The target was the acyl carrier protein from Reyranella.

Target sequence: MSIKVTEQGVREIIAGVVERVCTDDLQASEDFYDFGFDSLDHAQILMRIEEVFGVLIAEDDLDDCRSIEAIIEYAARPVGQAC

Starting nanobody, numbered sequentially along the chain: QVQLQESGGGLVQAGGSLRLSCAASGGTSRIVVMAWFRQAPGKAREFAAGILWYGGQTDYEDSVKGRFTISRDNAKNTMYLQMNSLKPEDTAVYYCAAQERARGSPMSSPEDYDYWGKGTQVTVSS

Backbone model:
Amino acid sequence: MSIKVTEQGVREIIAGVVERVCTDDLQASEDFYDFGFDSLDHAQILMRIEEVFGVLIAEDDLDDCRSIEAIIEYAARPVGQAC
Amino acid sequence: QVQLQESGGGLVQAGGSLRLSCAASGGTSRIVVMAWFRQAPGKAREFAAGILWYGGQTDYEDSVKGRFTISRDNAKNTMYLQMNSLKPEDTAVYYCAAQERARGSPMSSPEDYDYWGKGTQVTVSS
């Protein structure tokens, strides 16, 4: 019924978006830019997350979604509530 | 253009098993959900099972839960439906369907699906 944003789902998306690098060593808590992704990679990942999972990531929140773990936590937030 | 081809349908006795396959081709990188719907004679097309293309989350219609198992092979772009403990009321044409983008809706809404197969007949005799 409900589609949830999962670590495995996010990892599969990242692998498909950033095909030019091996991402097997990317840790769930690791900042994407520290791992070596650029801003285009980051934007493409988040766009695909929205398309696949139906999650809306507000423009003001993009910098809060810079790791697998952060994306999962963001998606788990209730709509209309501050954290 | 995504094309979906079902196979594996047939005639089986109650209590038996069948495995359906749906092979996807053409532009398949955009698929986010695949599902099986079924349509019994004289009835509306109904959701049976769905699977998220990324991460493998599944959903089932209550009457098939525990008897049907949906799965997929990402490398082959193929979805499967293992149907066990089949009952005469499972008799239907089974359709493979795919969504290109999540709609924020349950997998069970047929209006959210962009591509449909031609269907395969499953007949369960008493």
């Amino acid at each position: 019924m409900s589609i949830k944003v999962t670590e495995q789902g996010v990892r599969e998306i990242i692998a498909g978006v950033v095909e030019r690098v091996c991402t097997d060593d990317l840790q769930a808590s690791e900042d994407f830019y520290d791992f070596g992704f650029d801003s285009l990679d980051h934007a493409q990942i988040l766009m695909r997350i929205e398309e696949v999972f139906g999650v809306l990531i507000a423009e003001d929140d993009l910098d809060d979604c810079r790791s697998i773990e952060a994306i999962i936590e963001y998606a788990a937030r209730p709509v209309g509530q501050a954290c | 253009q995504v094309q979906l081809q079902e196979s594996g349908g047939g005639l089986v006795q109650a209590g038996g098993s069948l495995r359906l396959s749906c092979a996807a081709s053409g532009g398949t990188s955009r698929i986010v959900v695949m599902a099986w719907f079924r349509q019994a004679p004289g009835k509306a097309r109904e959701f049976a099972a769905g699977i998220l293309w990324y991460g493998g989350q599944t959903d089932y219609e209550d009457s098939v839960k525990g008897r049907f198992t949906i799965s997929r092979d990402n490398a082959k772009n193929t979805m499967y439906l293992q149907m066990n403990s089949l009952k005469p009321e499972d008799t239907a044409v089974y359709y493979c369907a795919a969504q290109e983008r999540a709609r924020g809706s349950p997998m069970s809404s047929p209006e959210d699906y962009d591509y449909w197969g031609k269907g395969t007949q499953v007949t369960v005799s008493s």

All structures and outcomes described here were predicted by computation, and none was measured.

In the first step, mutating glycine 55 to serine made the predicted interaction with the target much weaker than that of the parent, here the starting nanobody. The backbone of this CDR2 glycine had hydrogen-bonded to Glu12 on a target helix, and the variant could not be placed reliably. The loop may have needed glycine's small size or backbone freedom.

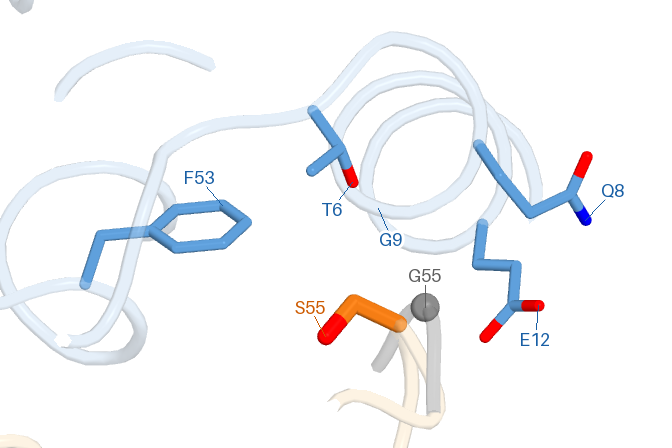
Glycine 55 to serine, overlaid on the parent's pose near target Gly9 and Glu12, with old side chains gray, new ones orange and target residues blue. Throughout, dashed lines are the polar contacts of just the one model drawn; the text counts only contacts that most of the models share.

With leucine 52 to glutamate and tyrosine 54 to phenylalanine, both in CDR2, predicted recognition of the target was poorer. Leu52 had rested against target Ile3 and Phe53, while Tyr54 lay against target Glu12, Ile13 and Val52 and hydrogen-bonded to Arg48. No dependable complex emerged. Either a charge in a nonpolar patch or the missing hydroxyl could have been responsible.

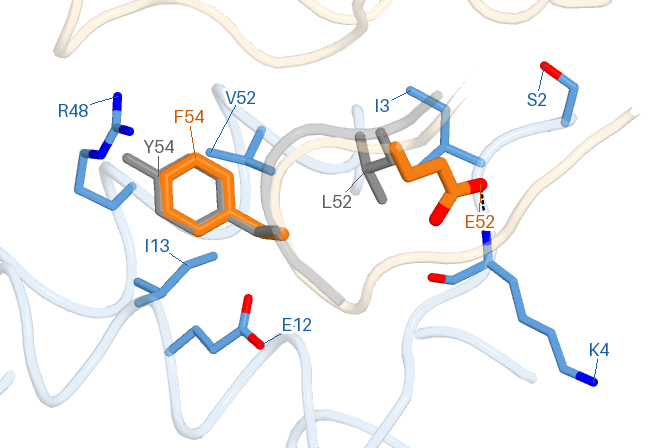
Leucine 52 to glutamate and tyrosine 54 to phenylalanine, with target Ile3, Glu12, Arg48 and Val52.

The glutamine 57 to tyrosine variant looked, in the prediction, like a far worse binder than the parent. Gln57 in CDR2 had leaned on target Lys4 and hydrogen-bonded to its backbone. The variant's position was uncertain, perhaps because a rigid ring could not stand in for the slender amide.

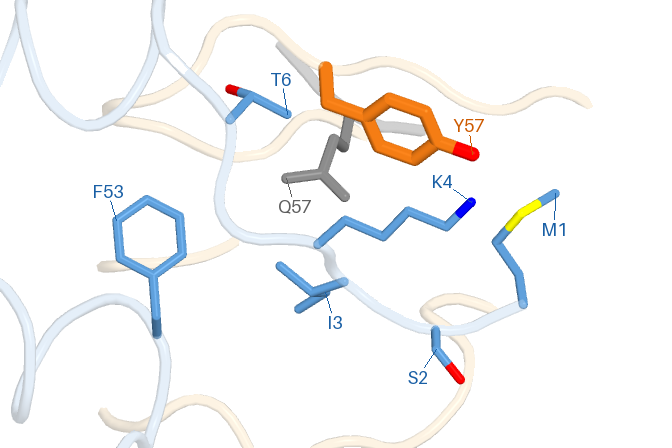
Glutamine 57 to tyrosine, beside target Ile3, Lys4 and Thr6.

Changing tyrosine 54 to arginine cost a great deal of predicted affinity. The tyrosine's packing and hydrogen bond gave way to an unresolved binding mode. Arginine might have paired with target Glu12, but it probably suited the nonpolar Ile13 and Val52 poorly and risked repulsion from target Arg48.

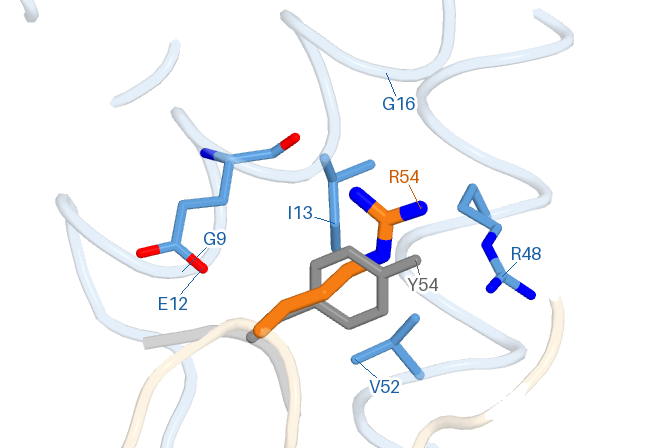
Tyrosine 54 to arginine, overlaid on the parent's pose among target Glu12, Ile13, Arg48 and Val52.

Relative to the parent, combining leucine 52 to tryptophan, tyrosine 54 to aspartate and arginine 101 to tyrosine made the modelled interaction much weaker. Besides disturbing both CDR2 packing residues, this removed the salt bridge from Arg101 in CDR3 to target Glu51. No trustworthy pose remained, and the loss could not be assigned to one mutation.

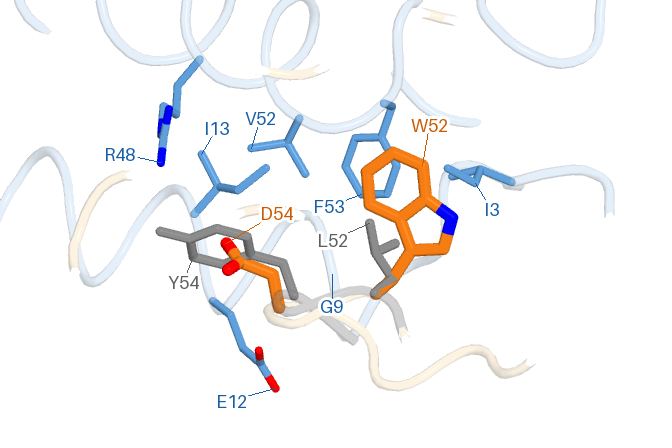
Leucine 52 to tryptophan and tyrosine 54 to aspartate, overlaid on the parent's pose near target Ile3, Glu12, Arg48 and Phe53.

In the tryptophan 53 to leucine variant, predicted recognition was far better. Both side chains only grazed target Glu12, so the contacts did not explain the gain. A smaller residue may have helped CDR2 position its neighbours, Leu52 and Tyr54. This variant became the parent.

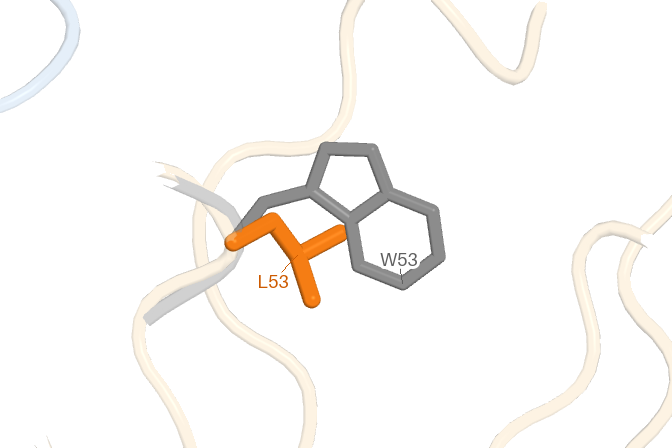
Tryptophan 53 to leucine, with no target residue near enough to be drawn.

The variant carrying valine 32 to tryptophan and proline 106 to leucine was predicted to be a far worse binder than the parent. Val32 in CDR1 had sat against target Val52, whereas Pro106 in CDR3 only brushed target Met1. The model found no convincing arrangement. Crowding by the tryptophan was plausible, although the proline mutation could also have contributed.

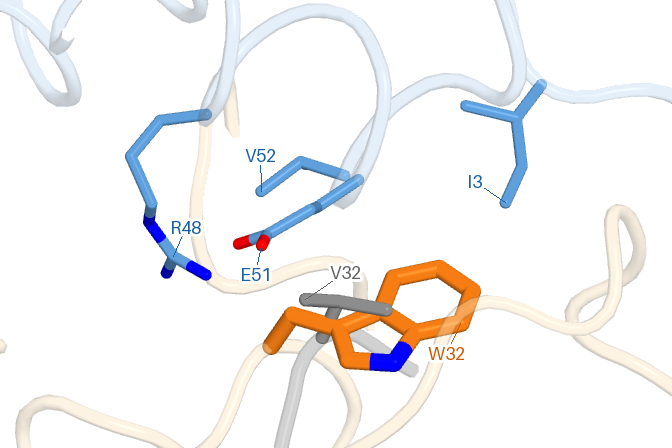
Valine 32 to tryptophan, facing target Arg48, Glu51 and Val52.

As a result of leucine 53 to tryptophan, tyrosine 54 to serine and arginine 103 to tyrosine, much of the expected affinity was lost. Leu53 and Arg103, in CDR3, had been at the margins of target Glu12 and Gly54 respectively, and the variant had no reliable placement. The step both undid the earlier gain and removed the ring at binder position 54, either of which could have mattered.

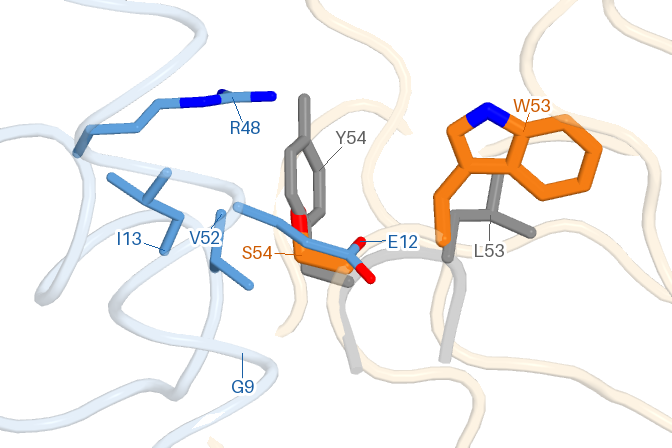
Leucine 53 to tryptophan and tyrosine 54 to serine, near target Glu12, Ile13, Arg48 and Val52.

Mutating arginine 101 to lysine left the predicted interaction about as strong as the parent's. Lysine still lay along target Glu51 but did not reproduce the salt bridge, suggesting that this bridge was dispensable. The parent was kept.

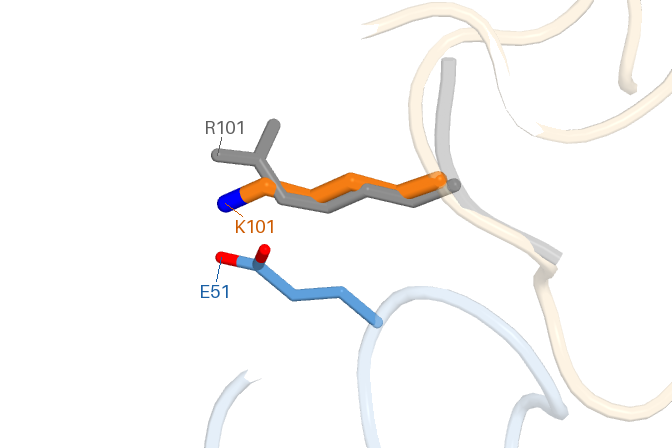
Arginine 101 to lysine, next to target Glu51.

When arginine 101 to lysine was paired with alanine 102 to glutamine, modelled recognition was better. Ala102 in CDR3 had touched target Phe53 and made a backbone-to-backbone hydrogen bond with Glu51. Glutamine preserved both and also reached target Ile3 and Val52. Since the lysine alone had been neutral, the gain pointed to the glutamine, probably through fuller coverage of this nonpolar patch. Both mutations were carried forward.

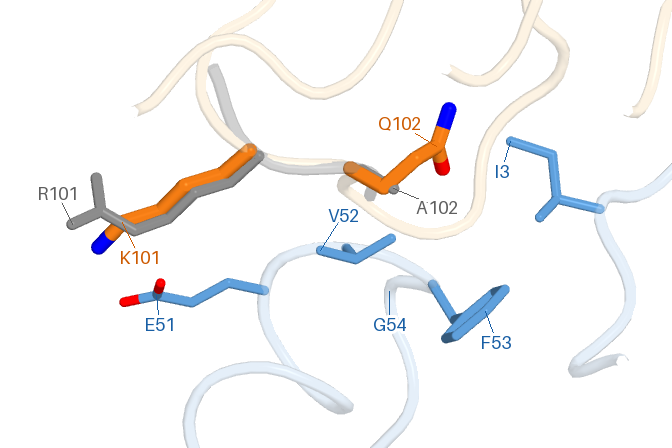
Alanine 102 to glutamine and arginine 101 to lysine, against target Ile3, Glu51, Val52 and Phe53.

The variant with valine 32 to serine, valine 33 to methionine and glutamine 102 to histidine looked like a worse binder than the parent in the model. Ser32 still met target Val52, and Met33 in CDR1 firmed up a marginal contact with target Ile3. His102 kept the backbone bond but traded target Val52 for Gly54, while the binder's Leu52 picked up Val52. The contacts offered no clear cause, though a polar serine may have suited target Val52 less well.

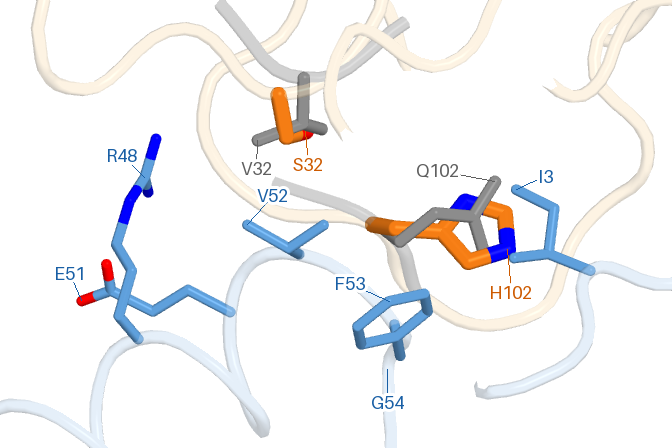
Glutamine 102 to histidine and valine 32 to serine, with target Ile3, Val52, Phe53 and Gly54.

With serine 105 to proline and proline 106 to arginine in CDR3, predicted affinity was essentially neither gained nor lost. Ser105 had made no lasting contact, whereas Pro105 formed a backbone hydrogen bond with target Ile3. Arg106 lay against target Met1 and Ser2, and both it and the binder's Asp59 bonded to the Met1 backbone. The binder's Leu52 gained target Val52, while Gln102 shifted from Val52 to Gly54. The added contacts brought no clear benefit, and the parent stayed.

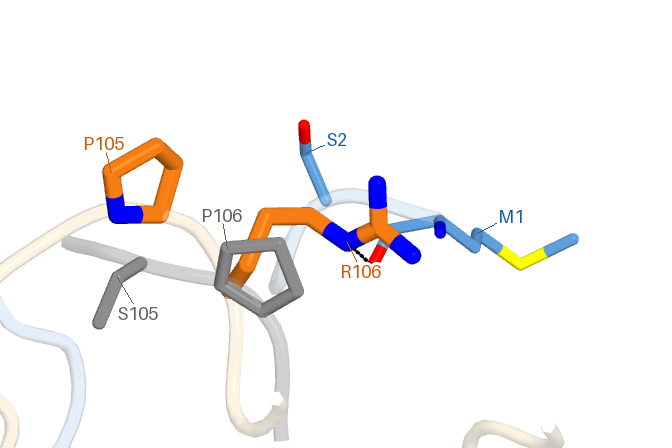
Serine 105 to proline and proline 106 to arginine, beside target Met1 and Ser2.

Relative to the parent, serine 105 to proline, proline 106 to arginine and serine 108 to asparagine together made the predicted interaction stronger. Pro105 again bonded to the backbone of target Ile3, and Arg106 rested on Met1. The binder's Leu52 moved from target Ile3 to Val52, and Gln102 from Val52 to Gly54. Only Asn108 distinguished this variant from the previous one, yet neither it nor the serine held a steady contact, so it may have acted through the shape of CDR3. All three mutations entered the parent.

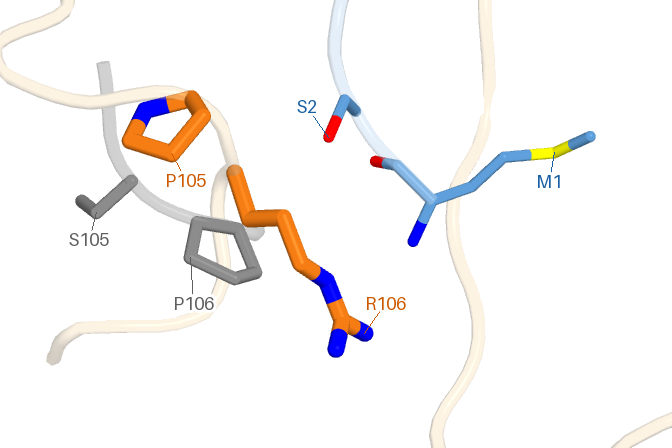
Serine 105 to proline and proline 106 to arginine, at target Met1 and Ser2.

In the variant combining serine 29 to tyrosine, leucine 52 to tryptophan and methionine 107 to isoleucine, computed recognition was far poorer. Ser29 in CDR1 had only skimmed target Arg48, but Leu52 had covered target Val52 and Phe53, and Met107 in CDR3 had contacted Ile3. The complex became uncertain, as in the earlier step with Trp52. Excess bulk was a possible cause, though that mutation was never tested alone.

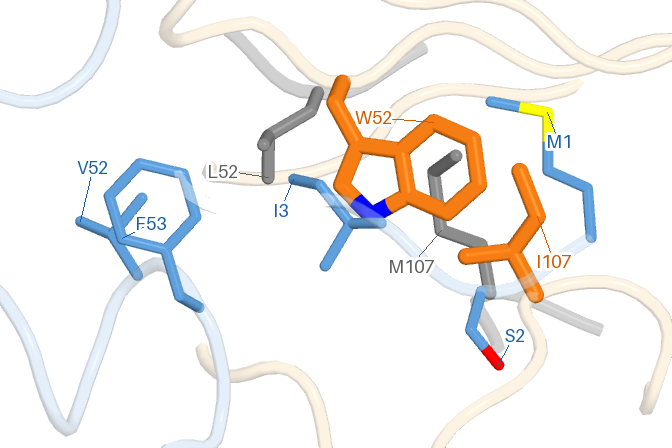
Leucine 52 to tryptophan and methionine 107 to isoleucine, near target Ile3, Val52 and Phe53.

The leucine 52 to valine and glycine 55 to glutamate variant was modelled as a far worse binder than the parent, and it had no well-defined pose. Valine may have fallen short of target Val52 and Phe53. Glutamate put an acid where the glycine backbone had bonded to target Glu12, but since neutral serine had also fared badly there, losing glycine itself was a plausible cause.

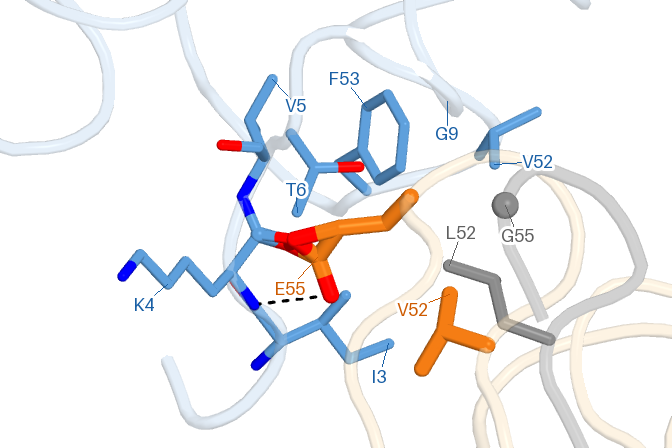
Glycine 55 to glutamate and leucine 52 to valine, with target Thr6, Gly9, Val52 and Phe53.

As a result of the reversions glutamine 102 to alanine, proline 105 to serine and arginine 106 to proline, predicted affinity was lost. Ala102 kept target Phe53 and the Glu51 backbone bond but gave up Ile3 and Gly54. Ser105 lost the backbone bond to target Ile3, while Pro106 still touched Met1. The binder's Leu52 regained target Ile3 and its framework Lys76 formed a salt bridge with target Glu12, without making up the difference. Asn108 apparently could not sustain the gain without the other CDR3 changes.

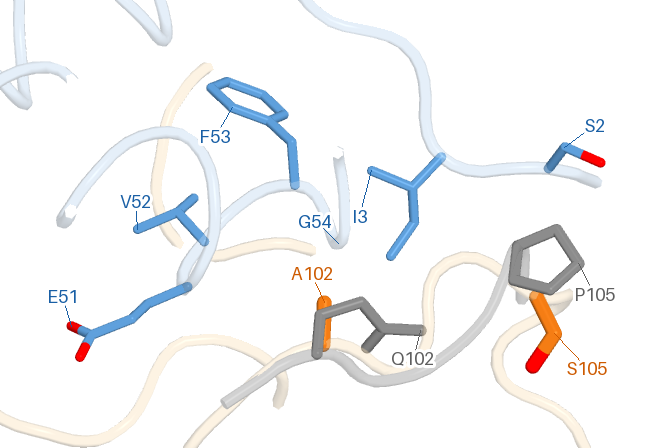
Glutamine 102 to alanine and proline 105 to serine, with target Ile3, Glu51, Phe53 and Gly54.

The best design was therefore the parent established in the thirteenth step, carrying Leu53, Lys101, Gln102, Pro105, Arg106 and Asn108. It had a confidently modelled interface and was predicted to bind far better than the starting nanobody.

Final sequence: QVQLQESGGGLVQAGGSLRLSCAASGGTSRIVVMAWFRQAPGKAREFAAGILLYGGQTDYEDSVKGRFTISRDNAKNTMYLQMNSLKPEDTAVYYCAAQEKQRGPRMNSPEDYDYWGKGTQVTVSS

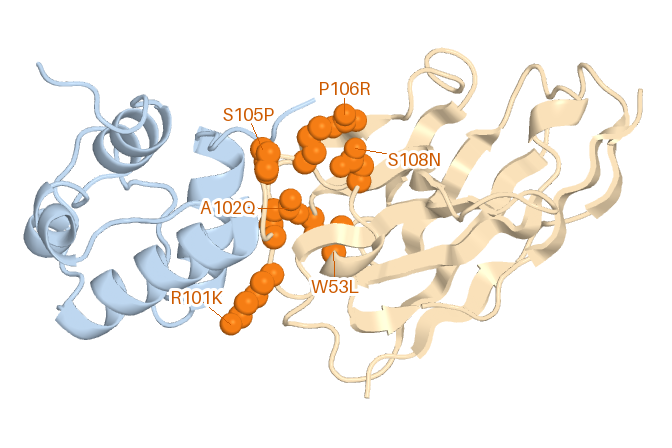
The final complex, with the target pale blue, the binder pale orange and side chains that differ from the start as orange spheres.

For this target, the predictions favored covering Ile3, Val52 and Phe53 with medium-sized side chains: the binder's nonpolar Val32, Leu52 and Met107, together with Gln102. They favored Tyr54, whose ring and hydroxyl served target Glu12, Ile13, Val52 and Arg48, followed by glycine at 55. Hydrogen bonds to the target's backbone secured the edges, from binder Asp59 to Met1, Pro105 to Ile3, Gln57 to Lys4 and Gln102 to Glu51. Leucine was much preferred to tryptophan at binder position 53, either arginine or lysine served at 101, and Pro105 and Arg106 helped only alongside Asn108.

The predictions argued against a side chain at binder position 55, arginine at 54 and tyrosine at 57. Every other replacement at 54, and all those at 32 and 52, also belonged to weaker variants, although always with accompanying mutations. Extra contacts alone did not ensure better predicted binding, and the largest gain came from a residue that hardly met the target.